The target is an OmpR/PhoB-type domain-containing protein.

Target sequence: MQISLLGPFEITTDDGRTFAPNAPKLCRLLTVLALQPREAVATGTLIRELWGEDAPAGATRTLQTHIYHARRMLTDMQVTAAERQLLATQAPGYRIDVEDDEVDVCRFERLVQRAQGDLAEGDPQRAAGDLKQALSLWRGPVLSNFPTGDVLIGQAARLEELKIHALELRAETELRLGRHREFLPELRSLVNSHPLHEWFHGQLITALHRSGRRAEALQAYQNLYRILKRELGLAPSAELQRLQAQILSAAGPEQLLPLRLRIDHRPWALSTAVPATAIAG

Starting binder sequence: SEEEEEELERIFMRVYRSVKRKLIKFLDENPNASDREVLSFLLSEIRRALSPYDNDDEEDDDEREERSRVLSQLAPRLLVRLLWIARLLR

The two are predicted to dock like this:
Amino acid sequence: MQISLLGPFEITTDDGRTFAPNAPKLCRLLTVLALQPREAVATGTLIRELWGEDAPAGATRTLQTHIYHARRMLTDMQVTAAERQLLATQAPGYRIDVEDDEVDVCRFERLVQRAQGDLAEGDPQRAAGDLKQALSLWRGPVLSNFPTGDVLIGQAARLEELKIHALELRAETELRLGRHREFLPELRSLVNSHPLHEWFHGQLITALHRSGRRAEALQAYQNLYRILKRELGLAPSAELQRLQAQILSAAGPEQLLPLRLRIDHRPWALSTAVPATAIAG
Amino acid sequence: SEEEEEELERIFMRVYRSVKRKLIKFLDENPNASDREVLSFLLSEIRRALSPYDNDDEEDDDEREERSRVLSQLAPRLLVRLLWIARLLR
Repeated sequence: MQISLLGPFEITTDDGRTFAPNAPKLCRLLTVLALQPREAVATGTLIRELWGEDAPAGATRTLQTHIYHARRMLTDMQVTAAERQLLATQAPGYRIDVEDDEVDVCRFERLVQRAQGDLAEGDPQRAAGDLKQALSLWRGPVLSNFPTGDVLIGQAARLEELKIHALELRAETELRLGRHREFLPELRSLVNSHPLHEWFHGQLITALHRSGRRAEALQAYQNLYRILKRELGLAPSAELQRLQAQILSAAGPEQLLPLRLRIDHRPWALSTAVPATAIAG
Repeated sequence: SEEEEEELERIFMRVYRSVKRKLIKFLDENPNASDREVLSFLLSEIRRALSPYDNDDEEDDDEREERSRVLSQLAPRLLVRLLWIARLLR
């Protein structure tokens, strides 16, 4: 079976049928559990996701009813060919007993981690394959087919930041492979989608210059400068200013120092749990 | 549909501009705010900006559900951009 969270929520049965529950609270419940396979999620976290600060009297009993409906739905849809007890009670909470390979988020995280290792070992060709596979798991905006609470909004933001990290690794990988010219359209798309991300702008500027397009590289720097000034009143980082200076001094493409933009890829609140104060709405 | 996507992008930009201004003020007034405090502030402001009415003022269940759907579609993208801004300004 597969639980797909990197886009609209979907369950794929062992026999290949794909569906999503029509009940939003079941989607929210199953998603919170599936983000931590085989680890208990506390009753309080589930109640917070389902009701926020407006939890009804008897919320614990109502949650038990939702767990019952989730178990029944998984059985009625015949999600697994063999008998499996997918939803377990583990006081003071519940867990979903699925393997990491059965959850697309877990597969994505593993592939990104593998690609980082491939780059560290000097194998950008293998990293490119791992990143292509990782990014192919995305089907659209995370959890886009049901309303979410504050726990899942935070988790969706975390997953979007992990996607940005994978895209940064992909750009690094393609440039290490010398694919500057072929990758320019995707770099322009990345800059348009992430206009405040200096590292993507830096890679675009570098790729343009290394492709013999010095005037376009200088224009790309000016576009970044204008965006940062308008949005935040900031100048580009010192590393980007050095890149511009190298290009203005007519340095050859081989004389450009590699951009060493340190990029903090750790998403905010990256503990395995969203803090309680972070989910206050 | 293409028409729905255009409307969502208009809503995204309206909320982004409103919350960005408040974020900049919040960080100026709270220069040592923790990541959790910034995240909590942003979630609260995004929710407020998408809810032109208090929950007590009467949305029916269909309106509330649709607003919640719009929130869940836009809030992760809004958080990612606004948290990045907070990182740049600190």

All structures and binding effects here come from computation rather than measurement.

## Step 1: S68H+L83Q

On binder helix 3, Ser68 rests against target Pro147, and Leu83 against target Trp268. Should S68H+L83Q be adopted, the target is predicted to be held about equally tightly, so the starting design remains the reference. His68 adds a hydrogen bond to the target's Thr148 backbone, and Gln83 still meets Trp268, with no evident net benefit.

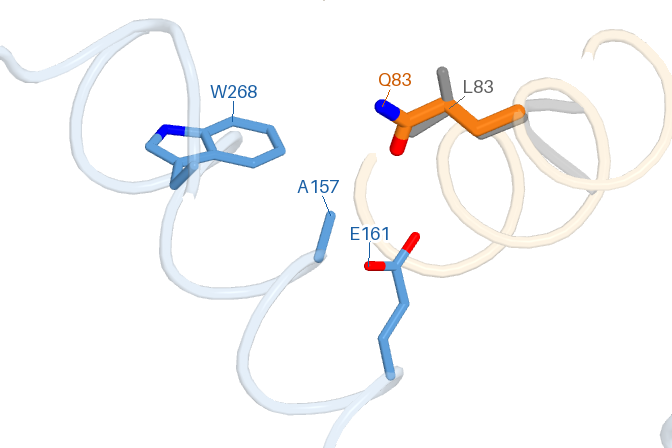
L83Q near target Ala157, Glu161 and Trp268, with the old side chain gray, the new one orange and target residues blue. In every panel, a dashed line is a polar contact in that particular model; the description keeps to bonds found in a majority of the models.

## Step 2: R69I+A75N

In helix 3, Arg69 grazes target Pro147 and Ala75 lies against target Ile153. Next to the reference, this variant is predicted to bind far worse and is dropped. It cannot be placed reliably on the target. Polar asparagine may suit Ile153 poorly, but R69I could also be responsible.

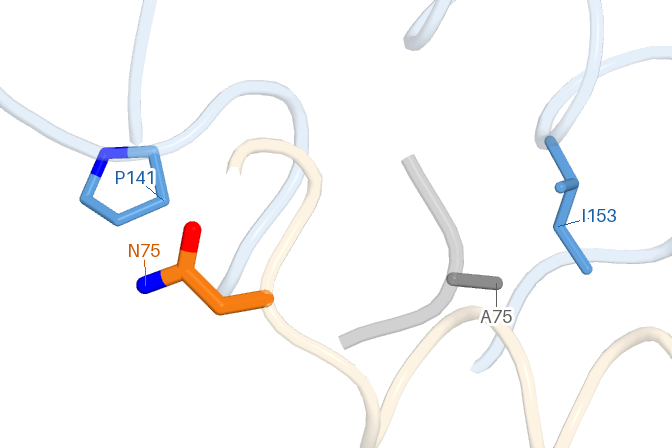
A75N, laid onto the earlier design's pose, with target Pro141 and Ile153.

## Step 3: E66N+V70I

Neither Glu66 nor Val70 of helix 3 touches the target consistently. Carrying E66N+V70I, the binder is expected to bind like the reference, which stays. The new side chains also lack lasting contact, probably explaining the indifference.

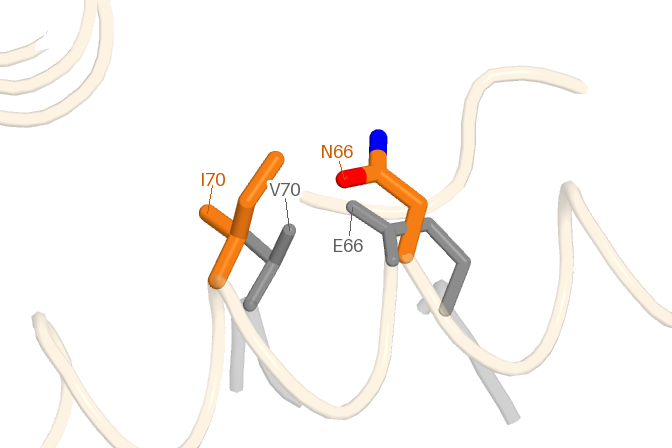
E66N+V70I, with no target residue close enough to draw.

## Step 4: L39K+A75I

Leu39 of helix 2 brushes target Ala269, while Ala75 meets target Ile153. The takeaway for L39K+A75I is that predicted binding deteriorates, and the pair is discarded. Lys39 finds no stable partner. Ile75 keeps Ile153, but binder Leu71 loses it, and binder Arg69 engages the target's Ser144 loop. Extra bulk at 75 may shift helix 3.

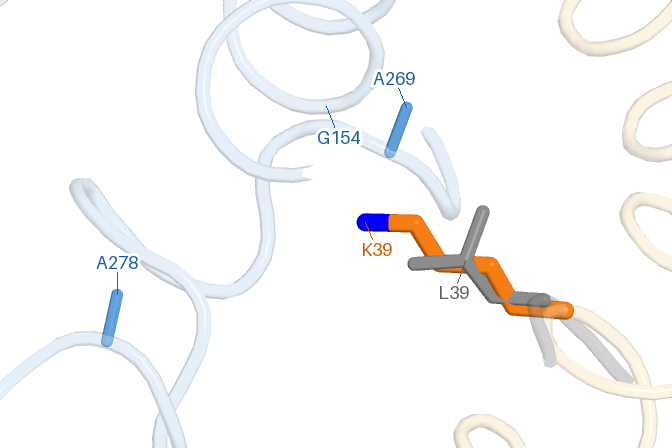
L39K with target Gly154, Ala269 and Ala278.

## Step 5: L39F+S68Q

Binder Leu39 only skims target Ala269, and Ser68 sits against target Pro147. With L39F+S68Q adopted, the target is predicted to be held more tightly, and this becomes the reference.

Phe39 settles onto target Gly154, where the absence of a side chain plausibly leaves room for a flat ring. Gln68 keeps Pro147 and hydrogen-bonds to the target's Thr148 backbone. His68 makes that bond in step 1 without a gain, which hints at Phe39, though neither replacement is isolated.

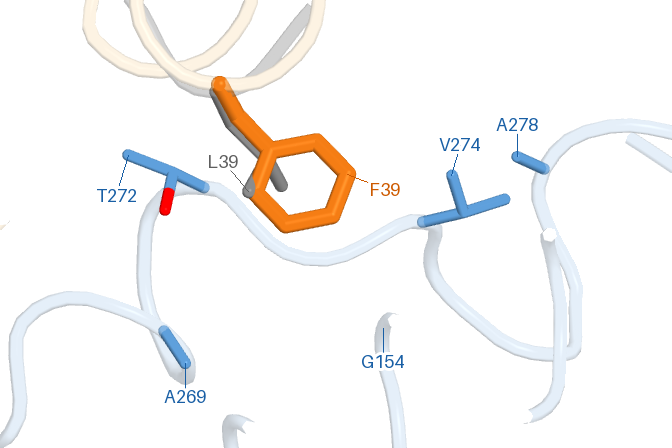
L39F with target Gly154, Ala269, Thr272, Val274 and Ala278.

## Step 6: A75T+R81M

Binder Ala75 now lightly touches target Ile153, while Arg81, further along helix 3, meets target Pro195 and bonds to the Ser193 backbone. Next to the reference, the variant binds worse in the model and is set aside. Met81 loses both partners. Thr75 presses on Ile153 and binder Leu71 lets go, as in step 4, again suggesting crowding by a branched side chain.

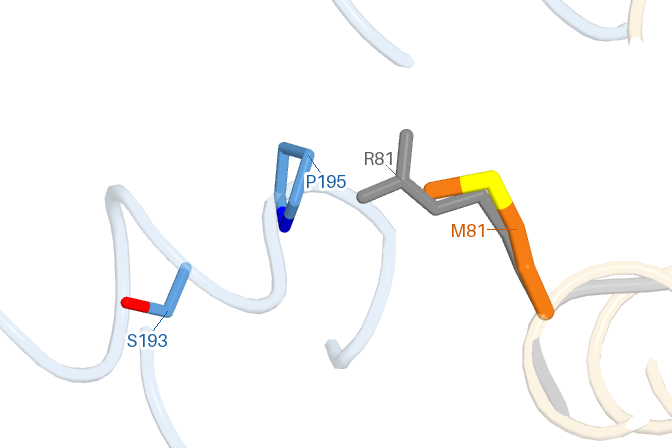
R81M with target Ser193 and Pro195.

## Step 7: L43H+W84Q

Leu43 of helix 2 contacts target Asp150. Trp84 of helix 3 lies against target Leu196 and His197, bonding to the former's backbone. Carrying L43H+W84Q, the binder is predicted to bind like the reference, which is retained. His43 keeps Asp150, but Gln84 only grazes target Ile164 and His197. The contacts do not explain why losing the ring costs so little.

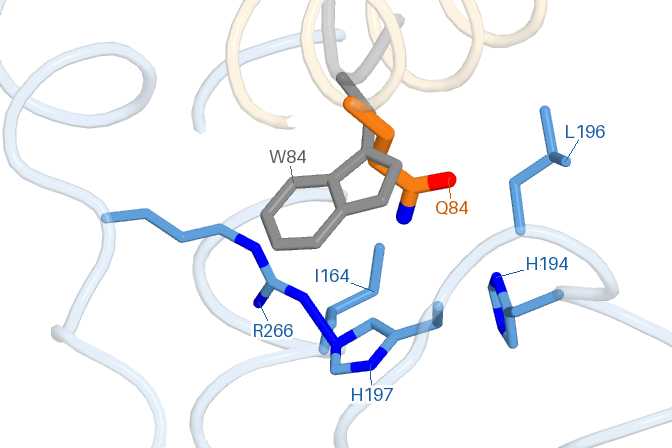
W84Q with target Ile164, His194, Leu196, His197 and Arg266.

## Step 8: L83A+R90F

Binder Leu83 and the terminal Arg90 both lean on target Trp268. The takeaway is that computed binding holds steady, leaving the reference unchanged. Ala83 touches Trp268 and target Leu270, while Phe90 disengages. New helix 2 contacts with target Ala273 and Pro275 may compensate.

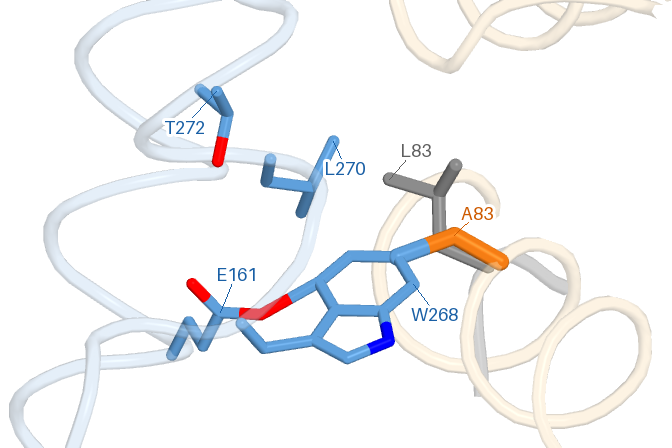
L83A with target Glu161, Trp268, Leu270 and Thr272.

## Step 9: L79M+R90L

Leu79 of helix 3 sits on target Ala157, and binder Arg90 on target Trp268. Should L79M+R90L be adopted, a weaker hold is predicted, so it is not kept. Both contacts become marginal. Since step 8 tolerates losing the contact at 90, the likelier cause is that flexible methionine fits Ala157 less snugly than leucine.

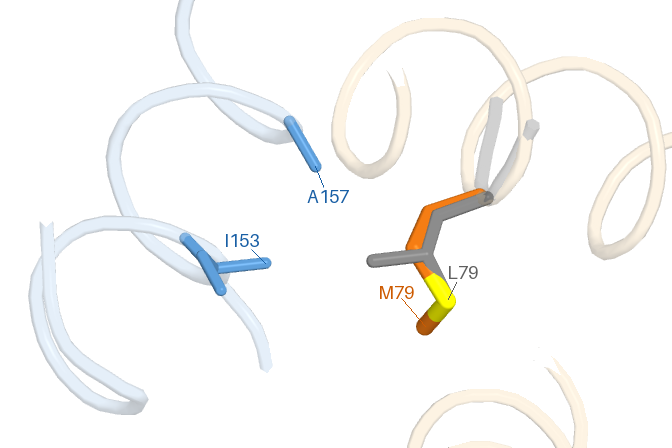
L79M with target Ile153 and Ala157.

## Step 10: L79F+R81K

Binder Leu79 contacts target Ala157, and Arg81 reaches target Ser193 and Pro195. Next to the reference, this variant is expected to bind worse and is dropped. Phe79 spans target Ile153 and Ala157, but binder Val80 loses Ala157 and Glu161, and Lys81 hardly reaches the arginine's partners. The ring may wedge its neighbor off the target helix.

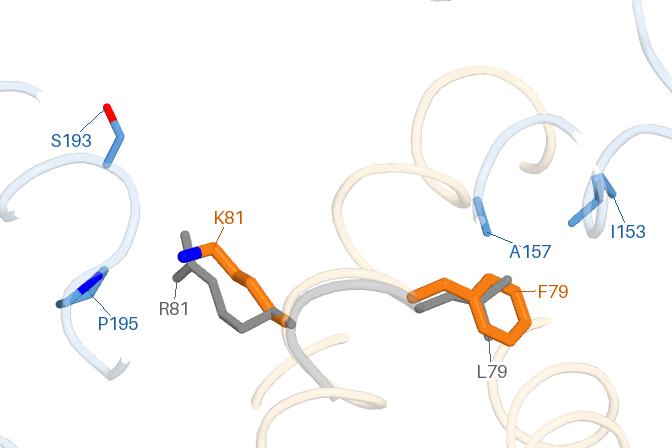
L79F+R81K with target Ile153, Ala157, Ser193 and Pro195.

## Step 11: D35N+L88Q

Asp35 of helix 2 touches target Trp268 and Thr272 and hydrogen-bonds to Ser271, while Leu88 of helix 3 meets target Leu232. Carrying D35N+L88Q, the binder is modelled to bind like the reference, which stands. Gln88 keeps Leu232, whereas Asn35 merely brushes target Ala269, suggesting that the aspartate's contacts contribute little.

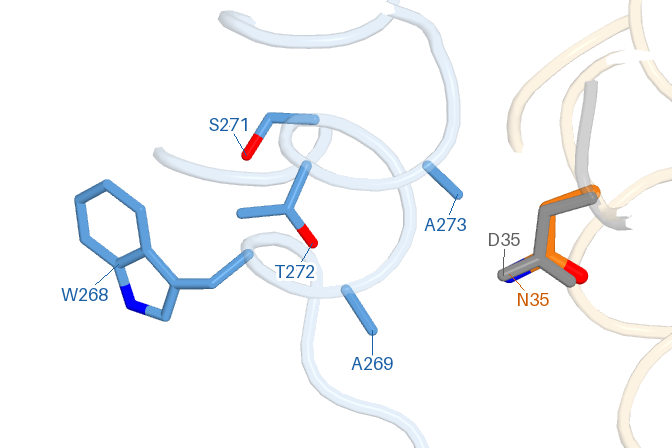
D35N with target Trp268, Ala269, Ser271, Thr272 and Ala273.

## Step 12: L43R+P76E

Binder Leu43 lies against target Asp150, and Pro76 of helix 3 against target Ala156. The takeaway is that predicted binding deteriorates, so neither replacement is kept. Arg43 reaches target Ile153 but comes near target Arg48, and Glu76 keeps Ala156 but approaches target Glu160. Repulsion between like charges at either site is a plausible cause.

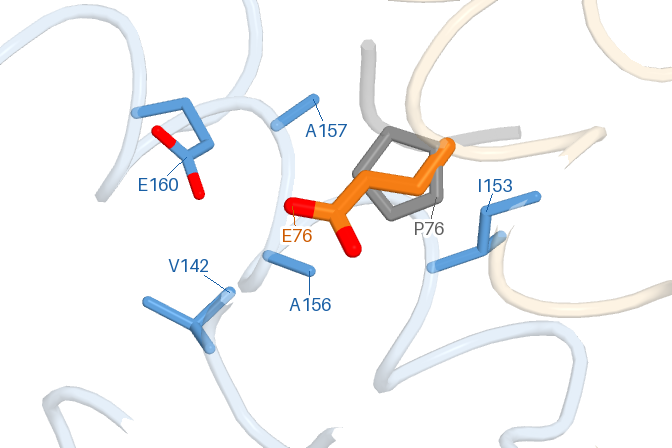
P76E with target Val142, Ile153, Ala156, Ala157 and Glu160.

## Step 13: R81E+R87L

Binder Arg81 engages target Ser193 and Pro195. Arg87, late in helix 3, touches target Asp264 and Trp268 and bonds to the Arg266 backbone. Should R81E+R87L be adopted, the predicted hold is about as tight, and the reference stays. Both new residues make only glancing contact, so these arginines appear dispensable. That points toward positions 75 and 79 as the trouble in steps 6 and 10.

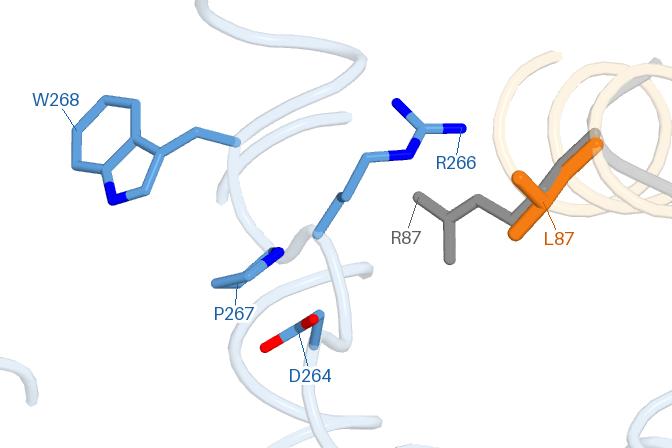
R87L with target Asp264, Arg266, Pro267 and Trp268.

## Step 14: L79F+L89S

Binder Leu79 rests on target Ala157, and Leu89, ending helix 3, on target Leu232. Next to the reference, the variant is computed to bind worse and is discarded. Ser89 loses Leu232, and with Phe79 present, binder Val80 again parts from target Ala157 and Glu161. The repeat supports crowding by the ring, although the serine may contribute.

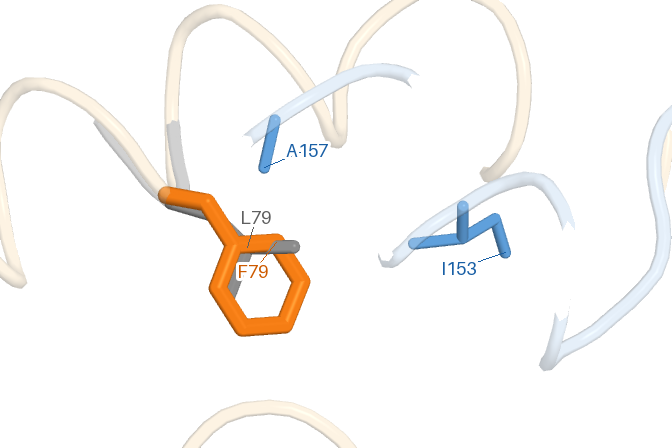
L79F with target Ile153 and Ala157.

## Step 15: Q68N+R87H

Binder Gln68 and Arg87 hydrogen-bond to the target backbone at Thr148 and Arg266, respectively. Carrying Q68N+R87H, the binder is predicted to match the reference, which is kept. Asn68 only skims target Pro147, and His87 has no lasting partner. Neither hydrogen bond seems essential.

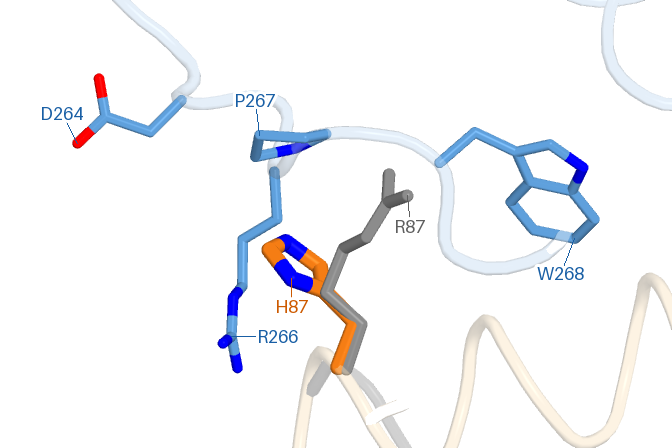
R87H with target Asp264, Arg266, Pro267 and Trp268.

## Step 16: P76V+L83K

Binder Pro76 touches target Ala156, and Leu83 touches target Trp268. The takeaway for P76V+L83K is that predicted binding improves, making this the reference.

Val76 covers target Ile153 as well as Ala156, and restores a backbone NH that may regularize the helix. Lys83 keeps Trp268 and forms a salt bridge with target Glu161, a setting that suits a hydrocarbon stem with a charged tip. Binder Glu65 and Arg69 also gain contacts with the target's Ser144 to Pro147 loop. Either replacement, or both, could underlie the gain.

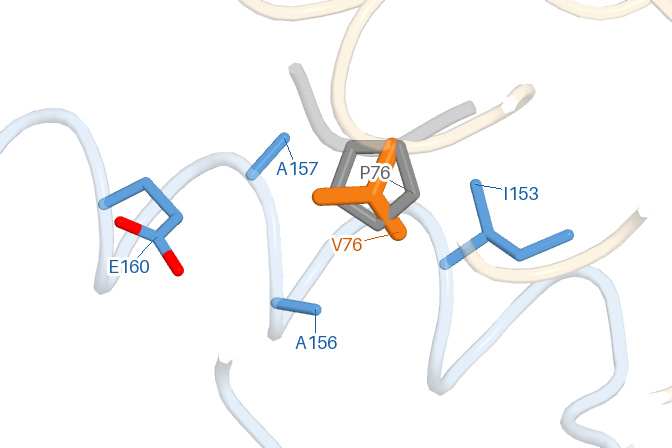
P76V with target Ile153, Ala156, Ala157 and Glu160.

## Step 17: A75G+K83L

Binder Ala75 sits against target Ile153, while Lys83 pairs with target Glu161 and touches Trp268. Should A75G+K83L be adopted, the target is expected to be held more weakly, so the reference stands. Leu83 keeps Trp268 without the salt bridge, Gly75 scarcely reaches Ile153, and binder Val76 loses it. The missing charge and glycine's flexibility and small size are all plausible causes.

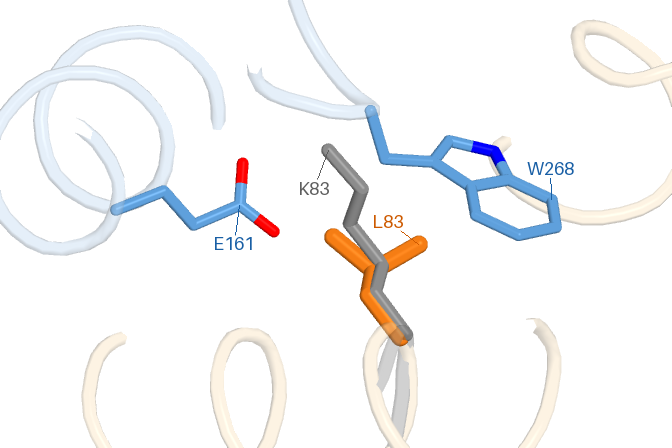
K83L with target Glu161 and Trp268.

## The resulting design

The best design comes from step 16 and carries L39F+S68Q+P76V+L83K. It is predicted to bind far better than the start, with a confidently modelled interface.

Final binder sequence: SEEEEEELERIFMRVYRSVKRKLIKFLDENPNASDREVFSFLLSEIRRALSPYDNDDEEDDDEREERQRVLSQLAVRLLVRLKWIARLLR

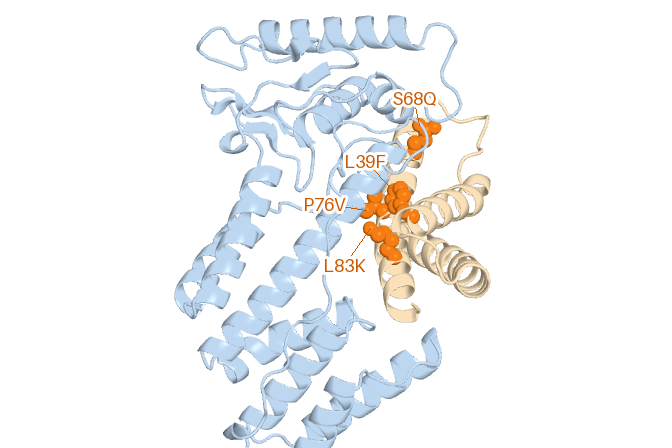
The final complex, with the target pale blue, the binder pale orange and the side chains that differ from the start as orange spheres.

The predictions favor a close, nonpolar fit between binder helix 3 and target Ile153, Ala156 and Ala157, using alanine at 75, valine at 76 and 80, and leucine at 79. They also favor an aromatic ring at 39 over target Gly154 and Trp268, and lysine at 83 beside target Glu161. These preferences are inferred from paired replacements.

Around this core, binder Tyr16 and Lys20 bond to target Glu231, Arg47 pairs with target Asp150, and Ile85 lies against target Leu196 and Leu232, though none is varied. Binder Arg69, Ser72 and Gln73 offer hydrogen bonds to the target backbone between Val142 and Thr148. Binder positions 35, 68, 84, 87 and 88 appear tolerant.

The predictions disfavor variants that enlarge or remove the side chain at 75, put methionine or phenylalanine at 79, or bring like charges near target Arg48 and Glu160.